Student: The target is a bacterial cupin type-1 domain-containing protein, with this sequence: MAKHDKCVIDPASSPVWEAPDGSRTVSPLIGPDECGANEMVTGLWILRPGHQSEPDIHPDAAEIYYVVSGEGKLLLDDEEYTVKEGMTVYIPQGVVHQTFNTGESDLGYYFIFAPPPGGPPRQEAESWNKIQ

The starting design is a 90-residue minibinder: GESTLASYYGQEGFTPEEEAALIKEITKLFREAYEEVMAKPELGRAERQAELERKLKKIRALIREFLKQNAGKPFDAEALRAFVLERMKQ

A model of the two together, with the target as the first chain:
Amino acid sequence: MAKHDKCVIDPASSPVWEAPDGSRTVSPLIGPDECGANEMVTGLWILRPGHQSEPDIHPDAAEIYYVVSGEGKLLLDDEEYTVKEGMTVYIPQGVVHQTFNTGESDLGYYFIFAPPPGGPPRQEAESWNKIQ
Amino acid sequence: GESTLASYYGQEGFTPEEEAALIKEITKLFREAYEEVMAKPELGRAERQAELERKLKKIRALIREFLKQNAGKPFDAEALRAFVLERMKQ
Repeated sequence: MAKHDKCVIDPASSPVWEAPDGSRTVSPLIGPDECGANEMVTGLWILRPGHQSEPDIHPDAAEIYYVVSGEGKLLLDDEEYTVKEGMTVYIPQGVVHQTFNTGESDLGYYFIFAPPPGGPPRQEAESWNKIQ
Repeated sequence: GESTLASYYGQEGFTPEEEAALIKEITKLFREAYEEVMAKPELGRAERQAELERKLKKIRALIREFLKQNAGKPFDAEALRAFVLERMKQ
């Protein structure tokens, strides 16, 4: 049995959860439950065209997005930024943020929280639909 | 549909000026909630997360309620602020 067999993750084998309104999905990839990591959580997040995330702010974690696909608008507090495939975003703790998919295809982020946020993941707390 | 903050709250027809005013007011409300939670040094990380999530969920719901009740009227950021802050005391 390989000692690190949970350290290399194929997203095709990971769960995918969809928000009740169908606007977005999350696939947790790295974290305590996925591979025993306690230093960060990561995953893939998809926002469908014409939709937006909830406005949000985090008390004890910073966030990074790597834009894996698509394009859109990102608010950091009241400042508006265009994001597109290949860009990297740093969201400091205490910064209000929200993403808008202004394009015609899915907008995808590989997200990282460091350290892991407190409390249960939103897909569990809000009873999202498991679709993979 | 147009992907805007107003459309997230189910509203159409906001001017760019109204959209900007909504963005500024929501940012202010969320930052104030964040600052209130972070001002409590006795809370641990899980407690801060839970309290902030509760406050933000309530603020989002109140904004949606206000915008629905005032659909068709010019957006008034001071009225939104007053509506939210009064009901957050409860």

How does it sit on the target?

Tutor: Every structure and binding outcome here is a prediction, with no measurement behind it. The binder's S3, L5 and Y8 lie by the target's Q52, P55 and F100. Its second helix lays F30 and Y34 along the target's loop from P55 to P59, while R31 forms a salt bridge with target D77. Its third helix brings L52 and L56 against target I57, and pairs R48 with target D60 and R60 with target E54 and D56. Each mutant is compared with the parent, the best design so far.

Student: Would F30→L disrupt binding to the target?

Tutor: No, it is predicted to enhance binding, and this mutant becomes the parent. Leucine keeps the ring's contacts with target P55, D56 and V96 but gives up I57. The contacts alone don't explain the gain; perhaps leucine fits more comfortably against the loop.

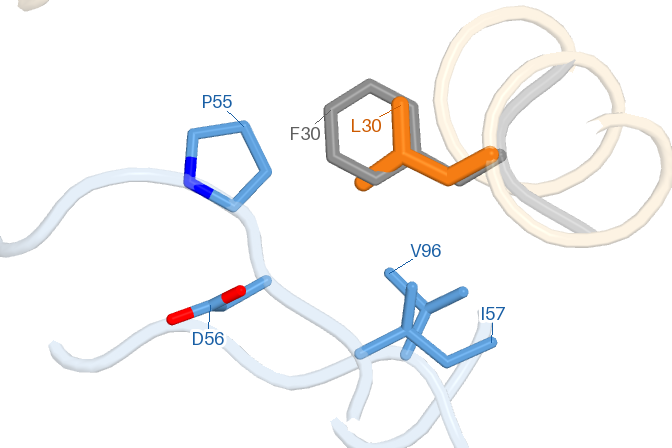
F30→L is shown with the old side chain gray, the new one orange, and target P55, D56, I57 and V96 blue. These views use one predicted model apiece and draw its polar contacts as dashes; a bond that most other predictions lack is treated as absent in the text.

Student: Rank L30→V + L56→A against the parent: which binds more strongly?

Tutor: The parent, by a large predicted margin. Valine reaches target I57 and V96 but loses P55 and D56, while alanine lets go of I57. The binder's Y34 also loses target H58 and Q93. Shrinking both side chains probably leaves this hydrophobic patch underfilled.

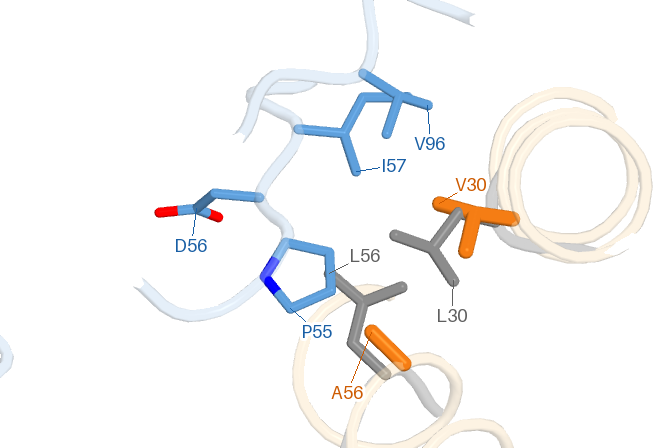
L30→V + L56→A is shown beside target P55, D56, I57 and V96.

Student: Does T4→W + L52→I improve affinity?

Tutor: No, predicted affinity is steady, so the parent stays. In the binder's opening loop, threonine only grazes the target, whereas tryptophan rests on its K73, F100 and T102. However, binder S3 loses its hydrogen bonds, and isoleucine keeps target P59 but not I57. Gains and losses may cancel.

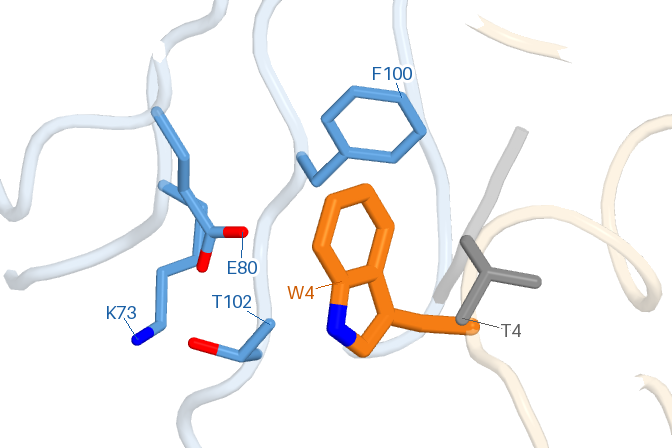
T4→W is shown near target K73, E80, F100 and T102.

Student: Would you keep L30→R + Y34→Q or drop it?

Tutor: Drop it; predicted binding suffers badly. The mutant cannot be placed reliably on the target, so its contacts are unknown. In the parent, L30 meets target P55 and V96, and Y34 covers I57 through P59. Charged and polar replacements plausibly suit that surface poorly, though neither can be blamed alone.

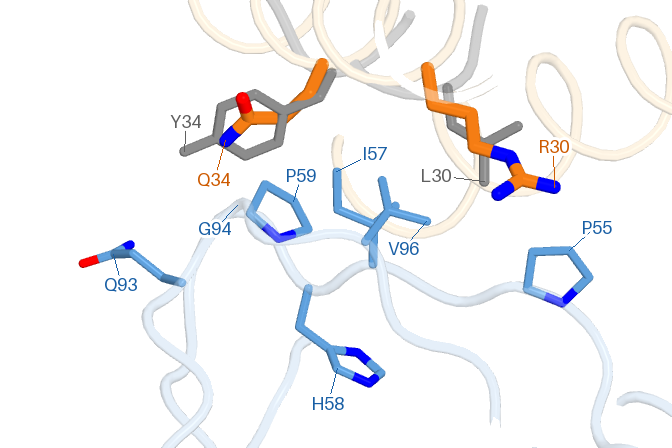
L30→R + Y34→Q is shown with target P55, I57, P59, Q93 and V96.

Student: In what direction, if any, would L30→F + R60→L move binding?

Tutor: Predicted binding stays put, and so does the parent. Phenylalanine regains target I57. Leucine at 60 touches target P55, losing the salt bridges to E54 and D56 but also removing a positive charge near R122. That relief, and a new bridge from binder K57 to target E126, may offset the costs.

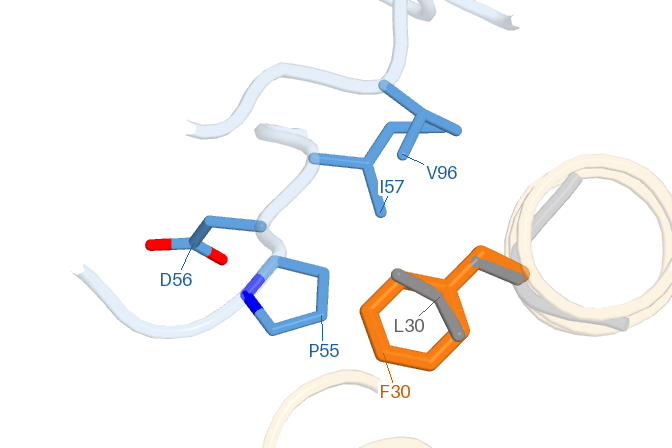
L30→F is shown against target P55, D56, I57 and V96.

Student: Does E53→M + L56→V bind more tightly than the parent?

Tutor: No, modelled binding is essentially unchanged. On the third helix, E53 bridges to target R122 but sits near the like-charged D56. Methionine only skims both, so attraction and repulsion presumably vanish together. Valine retains just a slight touch on target I57, a loss tolerated in this pair.

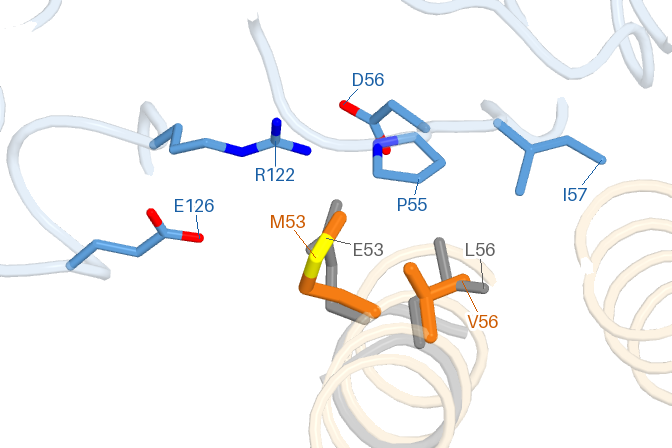
E53→M + L56→V is shown near target D56, I57, R122 and E126.

Student: Would L5→F disrupt binding?

Tutor: No, computed binding looks undisturbed. From the first helix, the ring keeps target F100 and adds L75 and E80, but binder S3 loses its hold on target G50, H51 and Q52. Extra bulk here seems to trade one foothold for another.

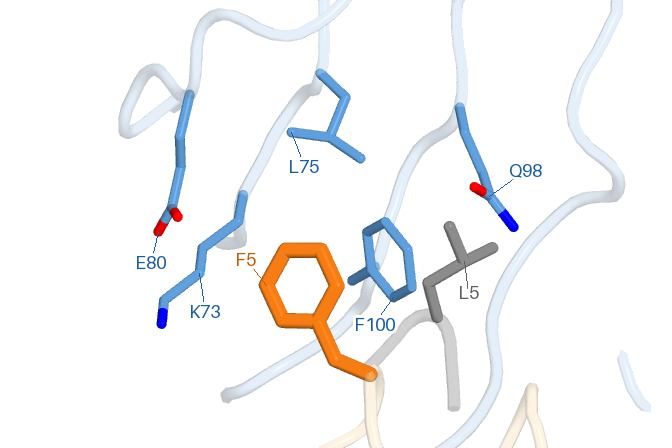
L5→F is shown beside target L75, E80 and F100.

Student: Which ranks higher, T27→H + R45→P or the parent?

Tutor: The parent is predicted to bind far more strongly. On the second helix, histidine exchanges threonine's hydrogen bond to the target's D77 backbone for one to Q98. Proline loses arginine's bond to the target's P116 backbone and scarcely reaches D60. Crowding at 27 or a loosened third helix could be responsible.

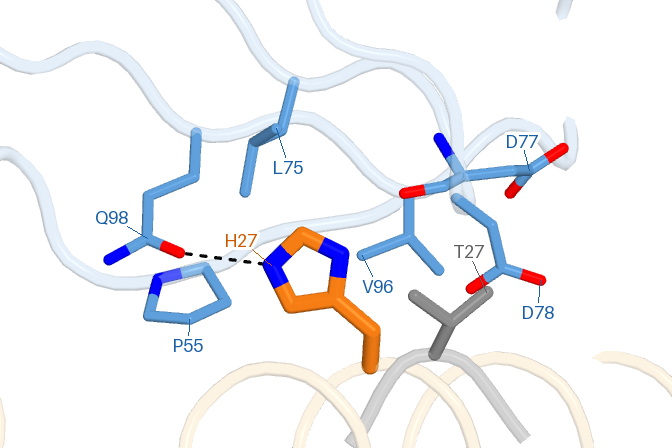
T27→H is shown among target P55, L75, D77, V96 and Q98.

Student: Can you tell me whether I26→L improves affinity?

Tutor: Expected affinity holds steady. Either isomer leans from the second helix onto target P55, suggesting that the branch position matters little. Elsewhere, binder S7 gains a hydrogen bond to target Q52, and binder L30 loses target D56.

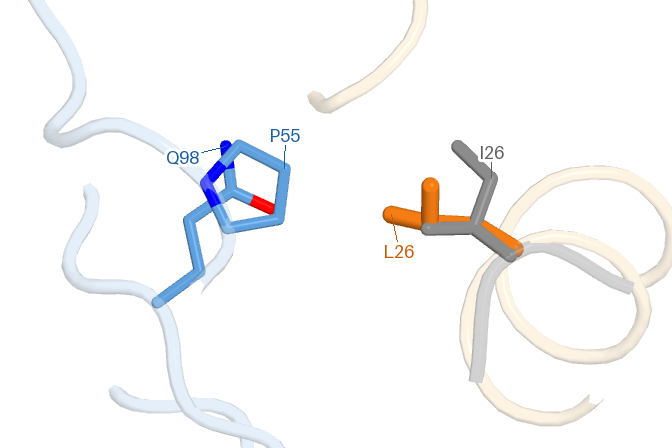
I26→L is shown next to target P55 and Q98.

Student: Would you keep or drop Q49→K + E53→D?

Tutor: Either way; predicted binding doesn't shift, so the parent stays. On the third helix, lysine lies against target P59 and G118 as glutamine does. The shorter aspartate loses both the bridge to target R122 and the unfavorable approach to D56, again suggesting that E53 contributes little overall.

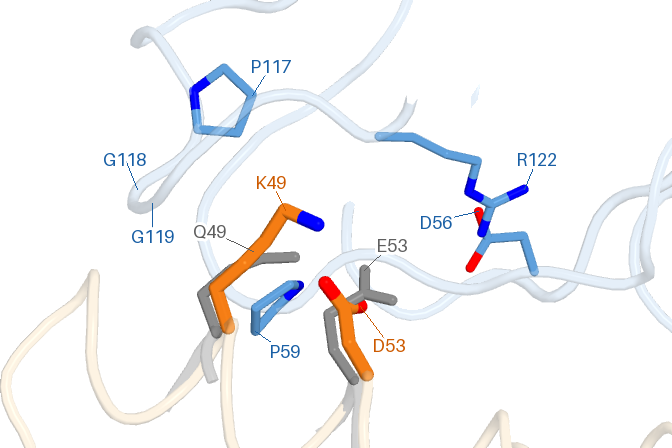
Q49→K + E53→D is shown with target D56, P59, G118 and R122.

Student: Which way, if any, would I26→K + L52→F move binding?

Tutor: Downward, in the prediction. Lysine still touches target P55, and phenylalanine still meets I57 and P59, but binder Y34 loses packing against target H58 and Q93. The larger ring may nudge Y34, or lysine's charge may be costly in a nonpolar spot; this pair cannot separate the two.

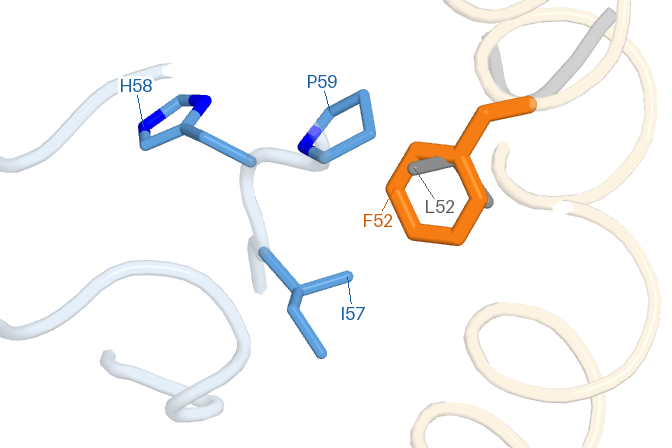
L52→F is shown against target I57, H58 and P59.

Student: Does S3→P + L56→F bind the target more tightly than the parent?

Tutor: No; predicted binding is weaker. Proline trades serine's hydrogen bonds to target H51 and Q52 for packing against F100 and T102. Phenylalanine keeps leucine's contact with target I57, while binder Y8 loses target P55. The ring might be too bulky, but either replacement could be at fault.

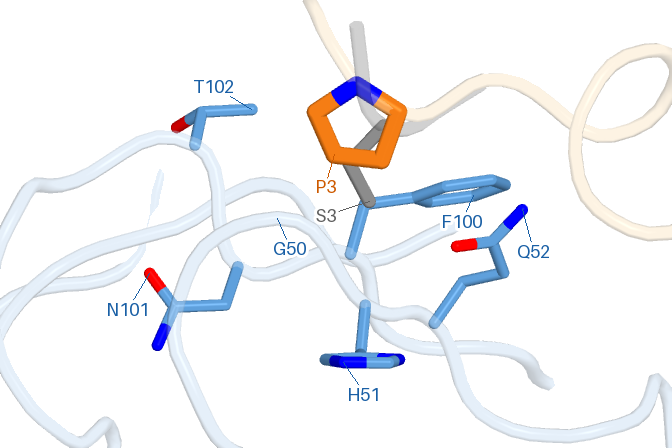
S3→P is shown near target G50, H51, Q52, F100 and T102.

Student: Would S3→P + I26→V disrupt binding?

Tutor: No, it enhances predicted binding and becomes the parent. Proline gives up serine's hydrogen bonds to nestle among target G50, Q52, F100 and T102, while the binder's T4 backbone and S7 bond to Q52. Valine keeps target P55. Proline may steady the opening loop, though neither replacement is isolated. Its presence here casts suspicion on F56 in the previous mutant.

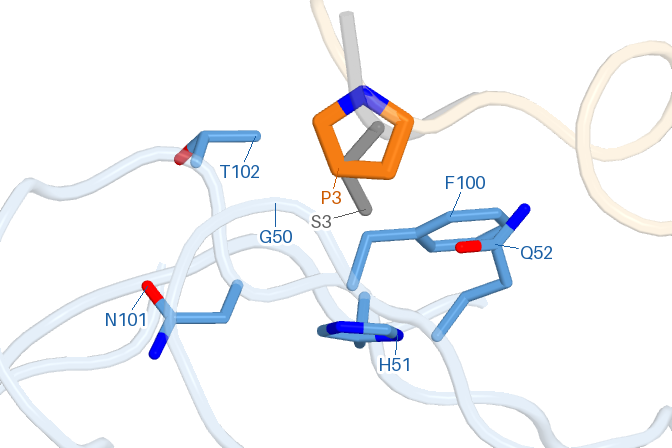
S3→P is shown among target G50, Q52, F100 and T102.

Student: Rank L30→M against the parent: which binds more strongly?

Tutor: Neither; they are predicted to be equivalent, and leucine stays. Methionine meets the same target residues, P55, D56 and V96, which suggests that a flexible hydrophobic side chain of similar size serves equally well.

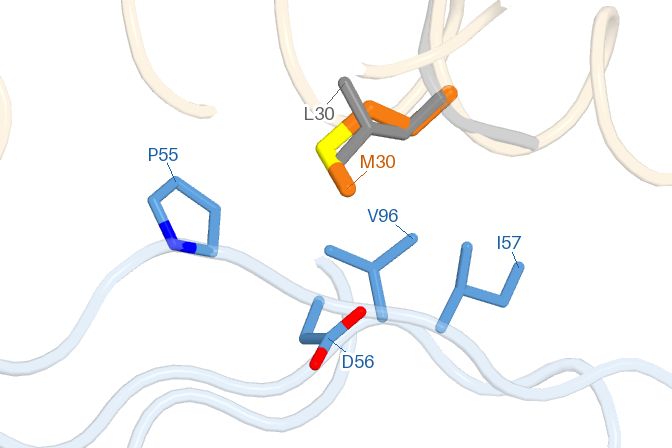
L30→M is shown beside target P55, D56, I57 and V96.

Student: Does A46→N improve affinity for the target?

Tutor: No, computed affinity is steady. Near the start of the third helix, alanine just brushes target G118, whereas asparagine hydrogen-bonds to the backbone of G119. A bond at the rim may do little more than replace one with water.

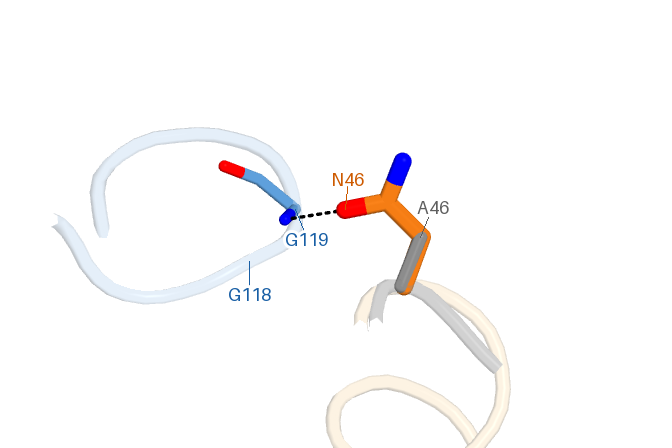
A46→N is shown next to target G118 and G119.

Student: Is Y34→L + M38→N one to keep or drop?

Tutor: Either would do; modelled binding doesn't move, and the parent stays. Leucine holds target I57 and P59 but loses tyrosine's contacts with H58, Q93 and G94. Asparagine gives up methionine's contact with P59. Hydrophobic cover of I57 and P59 may therefore be the main job of position 34.

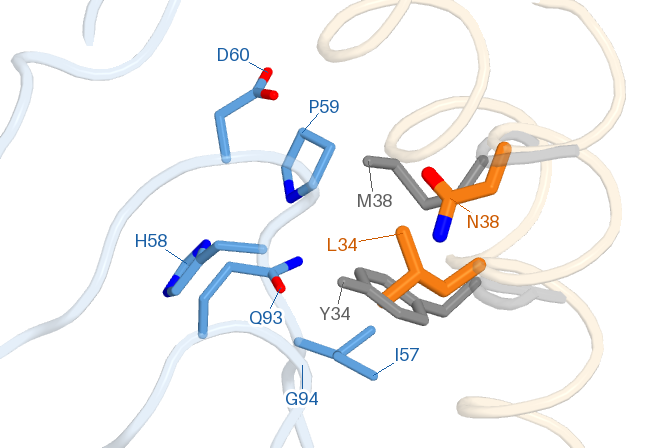
Y34→L + M38→N is shown with target I57, H58, P59, Q93 and G94.

Student: In what direction, if any, would L5→V + Y9→F move binding?

Tutor: Upward, by prediction, making this the parent. In the first helix, the old L5 touches target P55, which Y9 hardly reaches. Now phenylalanine settles on P55 and valine on target F100. Binder Y8 adds target S53, although R60 loses its bridge to target E54. The pair seems to cover this nonpolar surface better, but the credit cannot be divided.

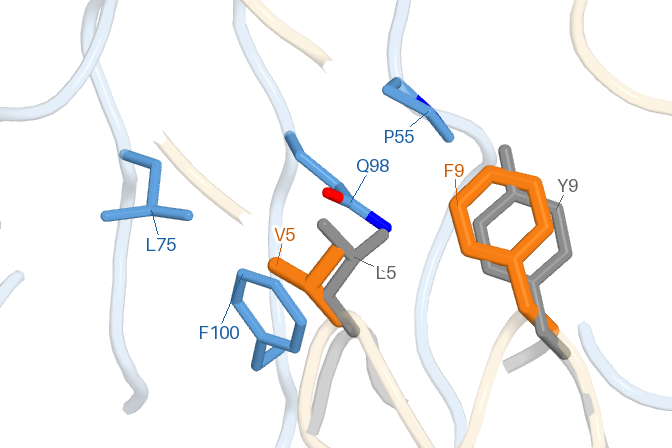
L5→V + Y9→F is shown against target P55, L75, Q98 and F100.

Student: Which design ranks highest overall?

Tutor: The one carrying S3→P + L5→V + Y9→F + I26→V + F30→L. It is predicted to bind far better than the start, with a confidently modelled interface. Its sequence is: GEPTVASYFGQEGFTPEEEAALIKEVTKLLREAYEEVMAKPELGRAERQAELERKLKKIRALIREFLKQNAGKPFDAEALRAFVLERMKQ

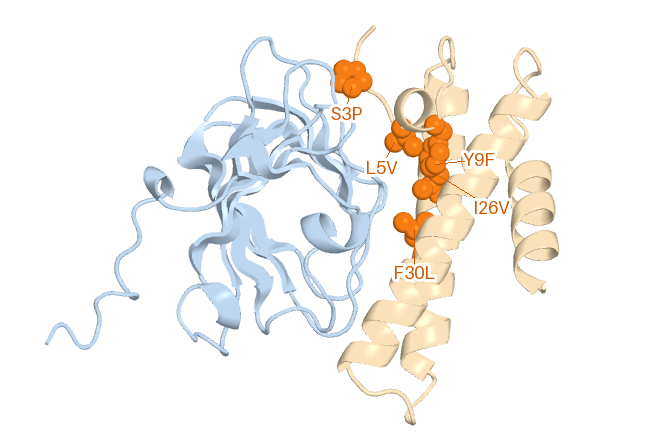
The whole final complex is shown with the target pale blue, the binder pale orange, and side chains that differ from the start as orange spheres.

Student: What does this target want from a binder?

Tutor: The predictions favor well-fitted hydrophobic cover of the target's P55, I57 and P59. At binder position 30, that means leucine or methionine over phenylalanine. Position 34 takes tyrosine or apparently leucine, 26 accepts isoleucine, leucine or valine, and leucine suits 52 and 56. Near the target's Q52, P55 and F100, they favor binder P3, V5 and F9, although each arrives as part of a pair.

Around this core, the best design keeps salt bridges from binder K24, R31, R48 and R60 to target D78, D77, D60 and D56, respectively. None is tested alone, and R60 looks replaceable in one combination. Extra contacts from W4, F5 or N46 on the binder bring no predicted gain.

What the predictions disfavor also comes from paired replacements: shrinking 30 and 56 together, making 30 and 34 charged or polar, exchanging T27 and R45 for histidine and proline, combining lysine at 26 with phenylalanine at 52, and probably putting a bulky ring at 56.